# Exploring a minibinder against a CoA-binding domain-containing protein

The target is a CoA-binding domain-containing protein from a Gammaproteobacteria bacterium.

Target sequence: MIYTNPDTASIKQFLQKIKIIGVLGLSPKENRPSYQVAKSLQDFSYTIIPIRPAVSEILGEAAYPDLGSLIKTANIKIDLLDVFRASQYVDDIVDQCIDLKVPALWLQDGVINHVAAQRATEAGIFTVMNRCIYRDYKSLMG

Starting binder: VEEFIRFMRSLPFDENQVEESLRKIVAEFKAAIAKGEANKLSQDVQEVLEDLVDIFDAGGTPDQKELQLKFDYLKRVFHQ

Here is the predicted structure of the unmutated complex.
């Protein structure tokens, strides 16, 4: 099986229905792409939850050190995990999403692992790879 | 990066000297950056160390809660 992204109609419908976005690798530095994209998601009226160790809050939201702390320990549900991490971490991220029953996974620009993305899709996770959620929102929802 | 890791593992992480310990860590991290070796650390570790660089470069009185969070994280990663 060769991984392919969902079509634009599917992505648009997805962006219309989600509300709560966990942002994995969200930087507190405002010049970083992860910060800027997360800020824009807030401006689009999404709730973002930062997932990043060793910081108390980002963009006014309490930060959680890892996905397990957010979902298992704090018992918080997210509609989407938006990922700003190097491609070498994607296999482990997908394993966690399957184990924690995360319903959707968005791998930002330059985050690429076709085999892992296919595993996520086969597990029933709505998956988008190597795209910027901000640019897609602007293009599809504007 | 082996030199930086050996430094971190030998650091006593004295709970009575949190800020002093973190300032030593930042000094050693800046030396690793200068050698082009910082990018061999995990992405999370690099980001926490870069936060500390920014905190200490800004001057003033650092937020002690933020320092404690970073101290505890680095201790866990290198002294677990």
């Amino acid at each position: 099986m060769i991984y392919t992204n969902p079509d634009t109609a599917s992505i648009k419908q997805f962006l219309q229905k989600i509300k709560i976005i966990g942002v994995l690798g969200l930087s507190p530095k405002e010049n970083r792409p992860s910060y800027q994209v997360a800020k824009s998601l807030q401006d689009f009226s999404y709730t973002i939850i930062p997932i990043r160790p060793a910081v108390s809050e980002i963009l006014g939201e309490a930060a959680y050190p890892d996905l397990g702390s957010l979902i298992k320990t704090a018992n918080i549900k997210i509609d989407l995990l938006d990922v700003f991490r190097a491609s070498q971490y994607v296999d482990d991220i997908v394993d966690q999403c399957i184990d924690l029953k995360v319903p959707a996974l968005w791998l930002q620009d330059g985050v690429i692992n076709h085999v892992a993305a296919q595993r996520a899709t086969e597990a029933g996770i709505f998956t988008v790879m190597n795209r910027c959620i901000y640019r897609d929102y602007k293009s599809l929802m504007g | 990066v082996e030199e930086f890791i050996r430094f971190m593992r030998s650091l006593p992480f004295d709970e009575n000297q949190v800020e002093e310990s973190l300032r030593k860590i930042v000094a050693e991290f800046k030396a690793a950056i200068a050698k082009g070796e910082a990018n061999k650390l995990s992405q999370d570790v690099q980001e926490v160390l870069e936060d500390l660089v920014d905190i200490f470069d800004a001057g003033g009185t650092p937020d002690q809660k933020e320092l404690q969070l970073k101290f505890d994280y680095l201790k866990r990663v290198f002294h677990q």

Every structure and outcome here comes from prediction, and nothing has been measured.

## Mutant 1

Problem: The binder's Asp44 rests on target Pro53 and pairs with Arg85, while its Glu47 forms salt bridges with target Arg52 and Arg85. What happens with histidine in place of Asp44 and glutamine in place of Glu47?

Solution: The mutant outperforms the starting design in silico and becomes the running best. His44 lies against target Pro53 and Asp66, Gln47 against Arg52 and Pro53, and binder Gln46 gains a hydrogen bond to target Tyr89. Either substitution could be responsible.

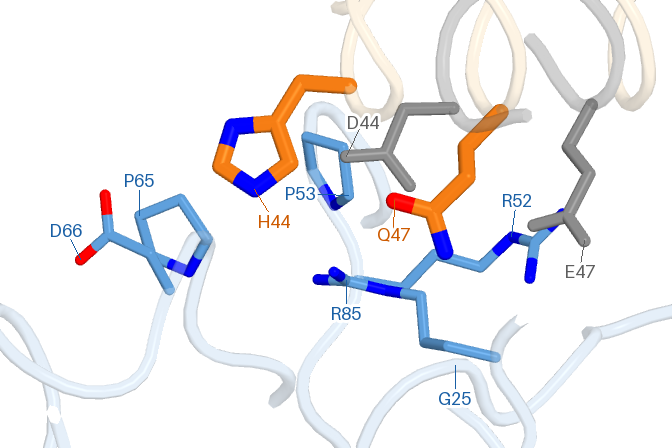
Histidine in place of Asp44 and glutamine in place of Glu47, with old side chains gray, new ones orange and target residues, including Arg52, Pro53 and Arg85, blue. In every panel, a dashed line is a polar contact in that particular model; the text counts only contacts that most of the models share.

## Mutant 2

Problem: Asn39, in a binder loop, only grazes target Gln88 and Tyr89. How does threonine in place of Asn39 fare?

Solution: It greatly underperforms the running best in silico. Thr39 brushes only Gln88, and such faint contacts hardly explain the drop.

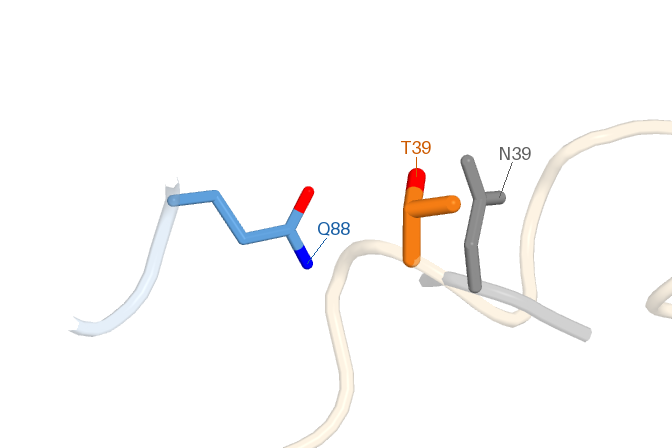
Threonine in place of Asn39, near target Gln88.

## Mutant 3

Problem: Glu66, on the binder's fourth helix, hydrogen-bonds to target Ser56. What does tryptophan in place of Glu66 do?

Solution: In silico, the mutant underperforms by a wide margin. No reliable pose emerges, so contacts offer no explanation, though the large ring may be hard to accommodate.

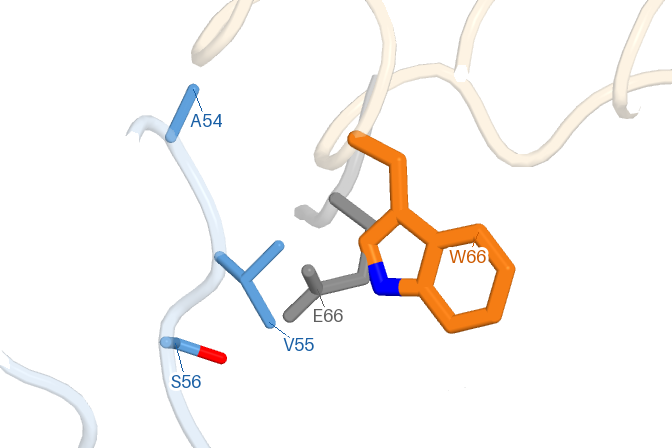
Tryptophan in place of Glu66, with target Ala54, Val55 and Ser56.

## Mutant 4

Problem: Gln46, on the binder's third helix, hydrogen-bonds to target Tyr89. What follows from threonine in place of Gln46?

Solution: This mutant heavily underperforms in silico. Thr46 makes no consistent contact with the target, probably because it is too short to reach the tyrosine.

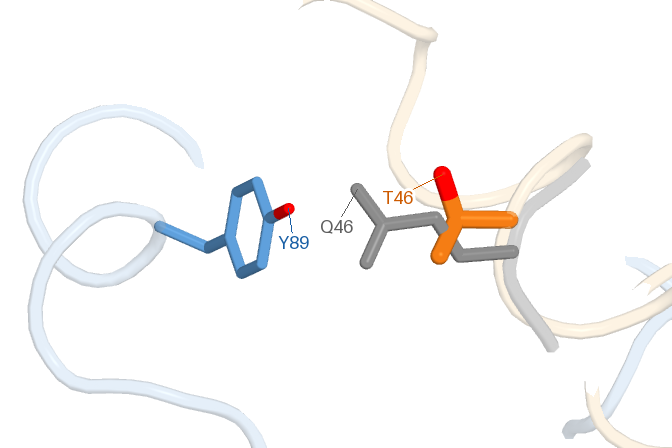
Threonine in place of Gln46, with target Tyr89.

## Mutant 5

Problem: Binder Leu69 lies along the target loop of Ala54, Val55 and Ser56. How does glutamine in place of Leu69 compare?

Solution: It underperforms sharply in silico. Gln69 hydrogen-bonds to Ser56, while binder Glu66 loses its bond there. A polar contact seems a poor trade for leucine's hydrophobic packing.

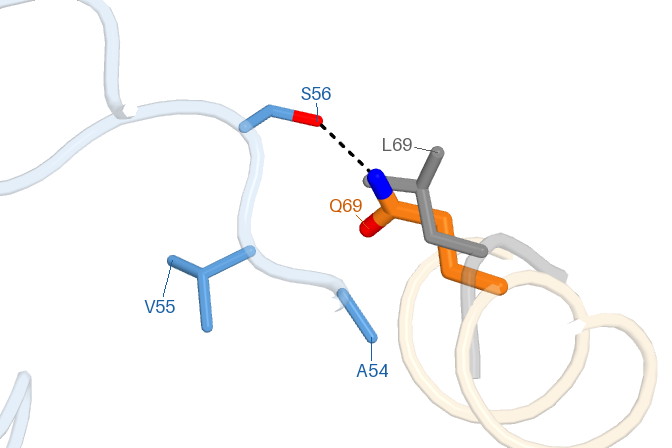
Glutamine in place of Leu69, beside target Ala54, Val55 and Ser56.

## Mutant 6

Problem: Binder Glu66 hydrogen-bonds to target Ser56. What if the charge is reversed, with lysine in place of Glu66?

Solution: The mutant roughly matches the running best in silico and is not kept. Lys66 has no lasting target contact, while binder Glu50 gains a salt bridge to target Arg85. The Ser56 bond appears dispensable, or the new bridge offsets its loss.

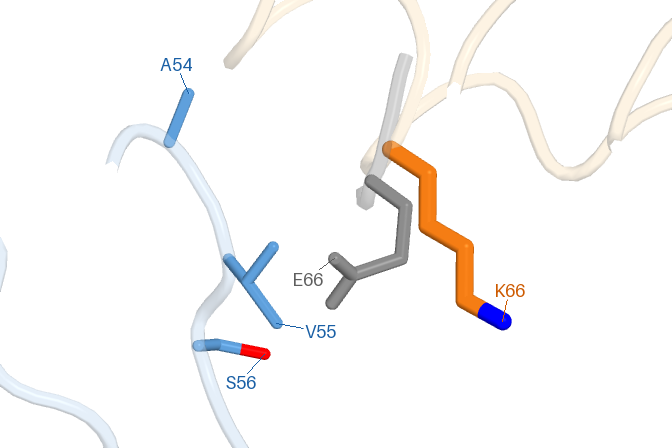
Lysine in place of Glu66, with target Ala54, Val55 and Ser56.

## Mutant 7

Problem: Binder Gln47 sits against target Arg52 and Pro53. What comes of restoring glutamate in place of Gln47?

Solution: It outperforms in silico and becomes the running best. Glu47 keeps the packing and adds a salt bridge to target Arg85, the likely source of the gain. Only His44 now differs from the start, so that substitution is favorable by itself.

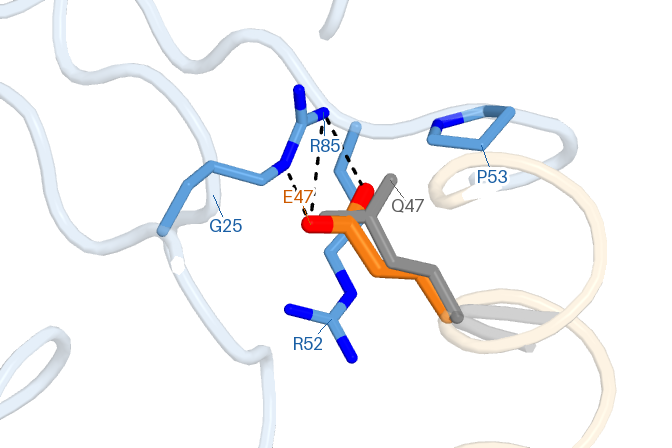
Glutamate in place of Gln47, among target Arg52, Pro53 and Arg85.

## Mutant 8

Problem: Asp54, on the binder's third helix, touches target Lys29 and forms a salt bridge with Arg32. What about glutamine in place of Asp54?

Solution: The mutant strongly underperforms in silico. Gln54 still touches Lys29, but a neutral amide cannot form the salt bridge, which probably matters at this positive patch.

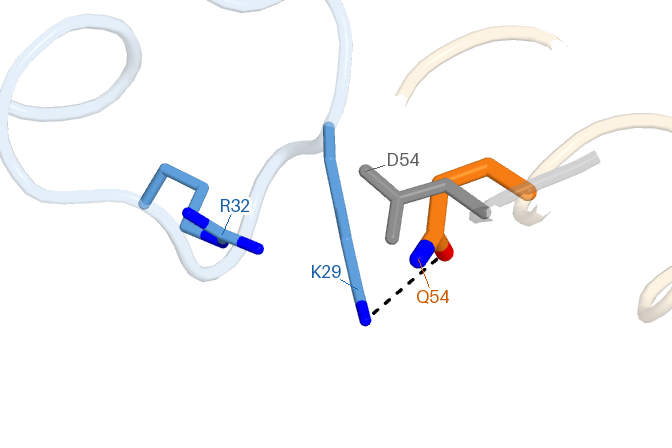
Glutamine in place of Asp54, near target Lys29 and Arg32.

## Mutant 9

Problem: Binder Asp54 leans on target Lys29 and pairs with Arg32. How does glutamate in place of Asp54 do?

Solution: It underperforms in silico, though less severely than glutamine. Glu54 pairs with Lys29 instead of Arg32. Keeping the charge seems to help, but the shorter acid may fit Arg32 better.

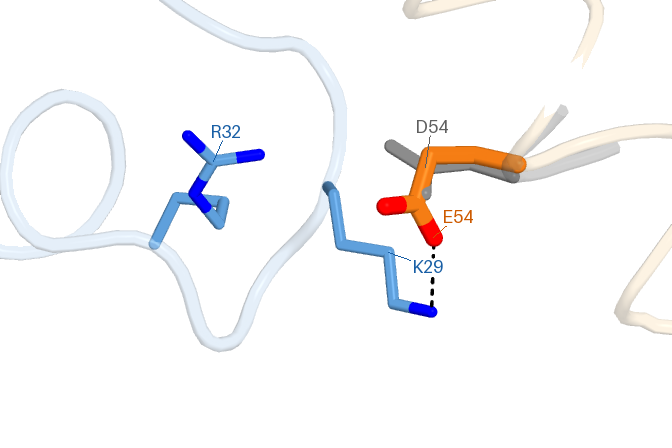
Glutamate in place of Asp54, near target Lys29 and Arg32.

## Mutant 10

Problem: Binder Val48 nestles against target Pro53 and Ala54. What is the effect of isoleucine in place of Val48?

Solution: In silico it underperforms by far, and its pose is too uncertain to interpret. One possibility is that the site lacks room for another carbon.

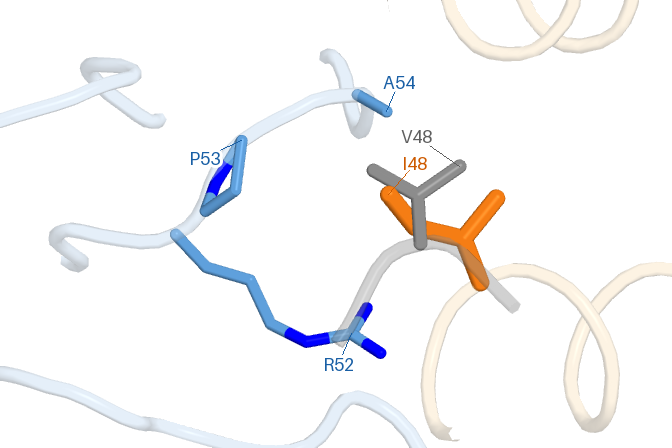
Isoleucine in place of Val48, with target Arg52, Pro53 and Ala54.

## Mutant 11

Problem: Tyr73, on the binder's fourth helix, contacts target Ala54. What happens with aspartate in place of Tyr73?

Solution: The two designs are about level in silico, and tyrosine stays. Asp73 also contacts Ala54, suggesting that the aromatic ring contributes little.

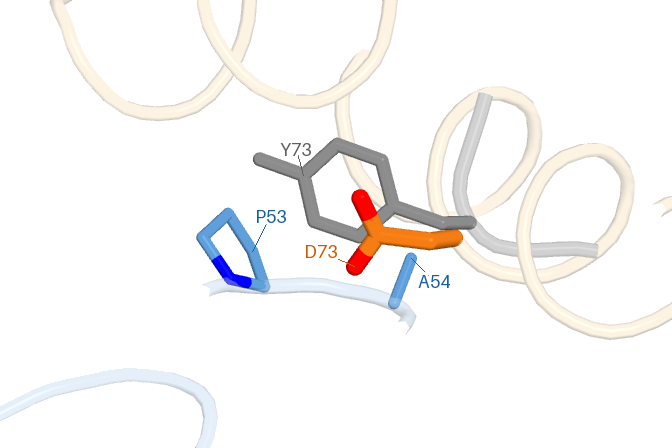
Aspartate in place of Tyr73, beside target Pro53 and Ala54.

## Mutant 12

Problem: Binder His44 rests on target Pro53. How does tyrosine in place of His44 fare?

Solution: It greatly underperforms in silico. Tyr44 touches target Gly25, Pro53 and Arg85 and hydrogen-bonds to the Gly25 backbone. However, binder Gln43, Gln46 and Glu47 lose contacts with target Arg85, Tyr89 and Arg52, respectively, so the larger ring may displace the helix.

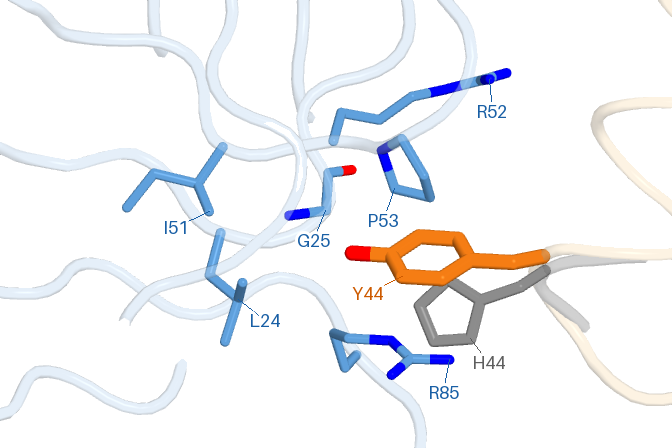
Tyrosine in place of His44, near target Gly25, Pro53 and Arg85, with the old binder overlaid on the new pose.

## Mutant 13

Problem: The same binder histidine contacts target Pro53. What does tryptophan in place of His44 bring?

Solution: This mutant also underperforms heavily in silico. Trp44 reaches target Gly25, Arg52, Pro53 and Arg85, but its neighbors lose the same contacts as with tyrosine. Excess bulk is again the likely cause.

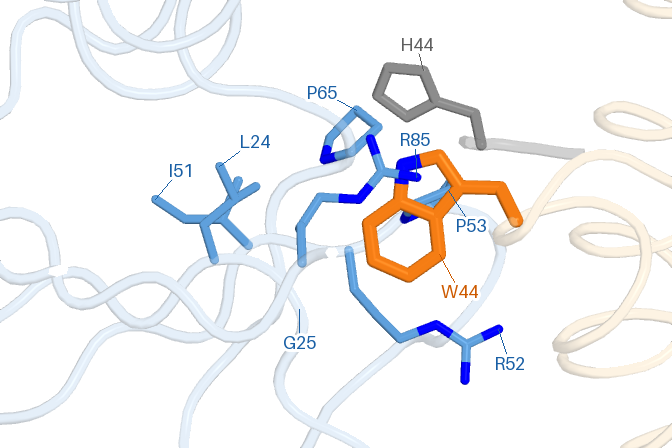
Tryptophan in place of His44, among target Gly25, Arg52, Pro53 and Arg85.

## Mutant 14

Problem: Binder Gln43 lies against target Arg85 and Tyr89 and hydrogen-bonds to the arginine. What results from aspartate in place of Gln43?

Solution: In silico, it underperforms by a large margin. Asp43 keeps contact with Tyr89 and forms a salt bridge with Arg85, but binder Glu47 loses its own bridge there and Gln46 its bond to Tyr89. The two acids may compete for one arginine.

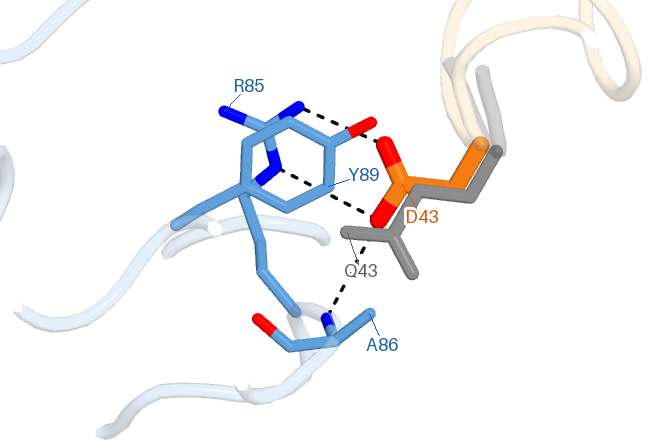
Aspartate in place of Gln43, near target Arg85, Ala86 and Tyr89, with the old binder overlaid on the new pose.

## Mutant 15

Problem: Binder Gln43 bonds to target Arg85 and touches Tyr89. How does proline in place of Gln43 compare?

Solution: The mutant outperforms the running best in silico and replaces it. Pro43 sits against both residues without the hydrogen bond, and binder Asn39 gains a backbone hydrogen bond to target Tyr89. Proline is often tolerated near the start of a helix, and its rigidity may steady the preceding loop.

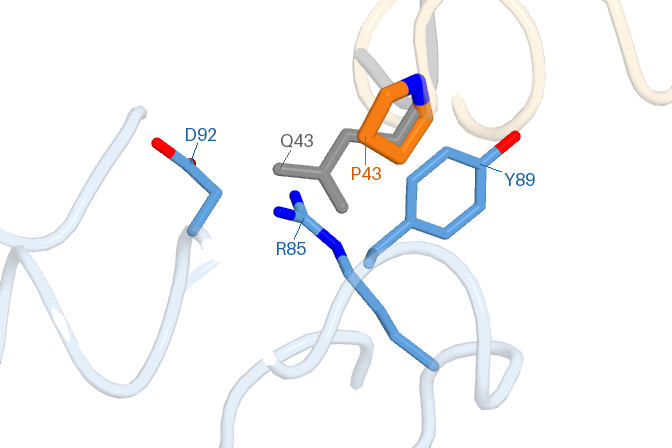
Proline in place of Gln43, beside target Arg85 and Tyr89.

## Mutant 16

Problem: Binder Tyr73 now touches target Pro53 and Ala54. What about tryptophan in place of Tyr73?

Solution: Performance in silico is essentially unchanged, so tyrosine remains. Trp73 meets the same residues, while binder Leu69 loses contact with Ala54. This position seems tolerant of very different side chains.

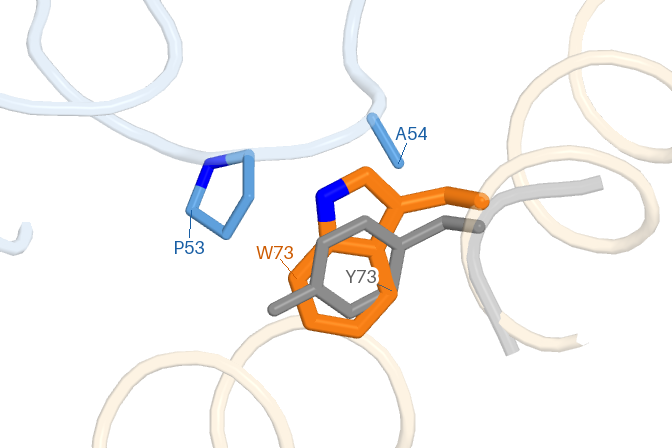
Tryptophan in place of Tyr73, beside target Pro53 and Ala54.

## Mutant 17

Problem: Binder Glu47 lies against target Arg52 and Pro53, makes a backbone hydrogen bond to Arg52 and pairs with Arg85. What does tyrosine in place of Glu47 do?

Solution: It underperforms severely in silico, with no dependable pose to inspect. Lost charge and added bulk between two arginines are plausible causes.

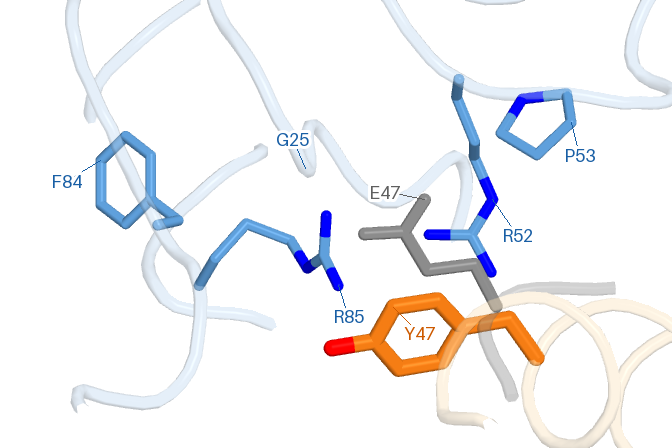
Tyrosine in place of Glu47, with target Arg52, Pro53 and Arg85.

## What this target wants from a binder

The best design overall is mutant 15, carrying proline in place of Gln43 and histidine in place of Asp44. It far outperforms the start in silico, and its interface is predicted with confidence.

Final binder: VEEFIRFMRSLPFDENQVEESLRKIVAEFKAAIAKGEANKLSPHVQEVLEDLVDIFDAGGTPDQKELQLKFDYLKRVFHQ

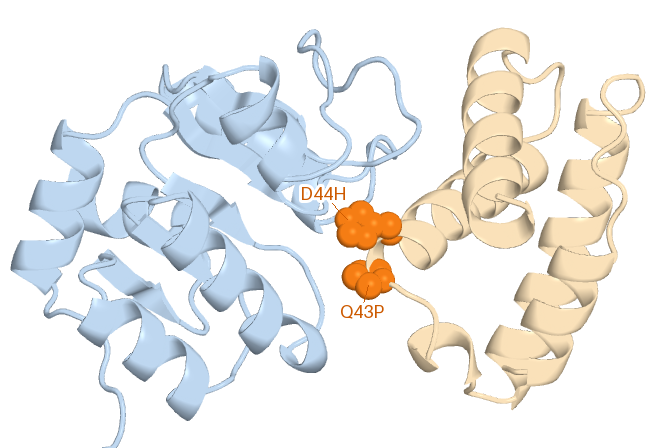
The final complex, with the target pale blue, the binder pale orange and side chains that differ from the start as orange spheres.

The predictions favor a third helix that presents acids to the target's basic loops. Binder Glu47 pairs with target Arg85, and binder Asp54 with target Arg32, and each does better than every alternative tried. Binder Glu50 and Asp51 pair with target Arg52, although neither is varied here.

They also favor modestly sized packing residues in the binder: Pro43 against target Arg85 and Tyr89, His44 and Val48 against target Pro53, and hydrophobic Leu69 along target Ala54 and Ser56. Binder Asn39 and the long, polar Gln46 supply hydrogen bonds to target Tyr89. Binder position 73 is permissive, and position 66 accepts either charge.

On the binder, the predictions disfavor larger side chains at 44 and 48, an aromatic ring at 47, tryptophan at 66, aspartate at 43, threonine at 39 or 46, and glutamine at 54 or 69. Extra contacts at one position appear not to pay when they cost its neighbors theirs.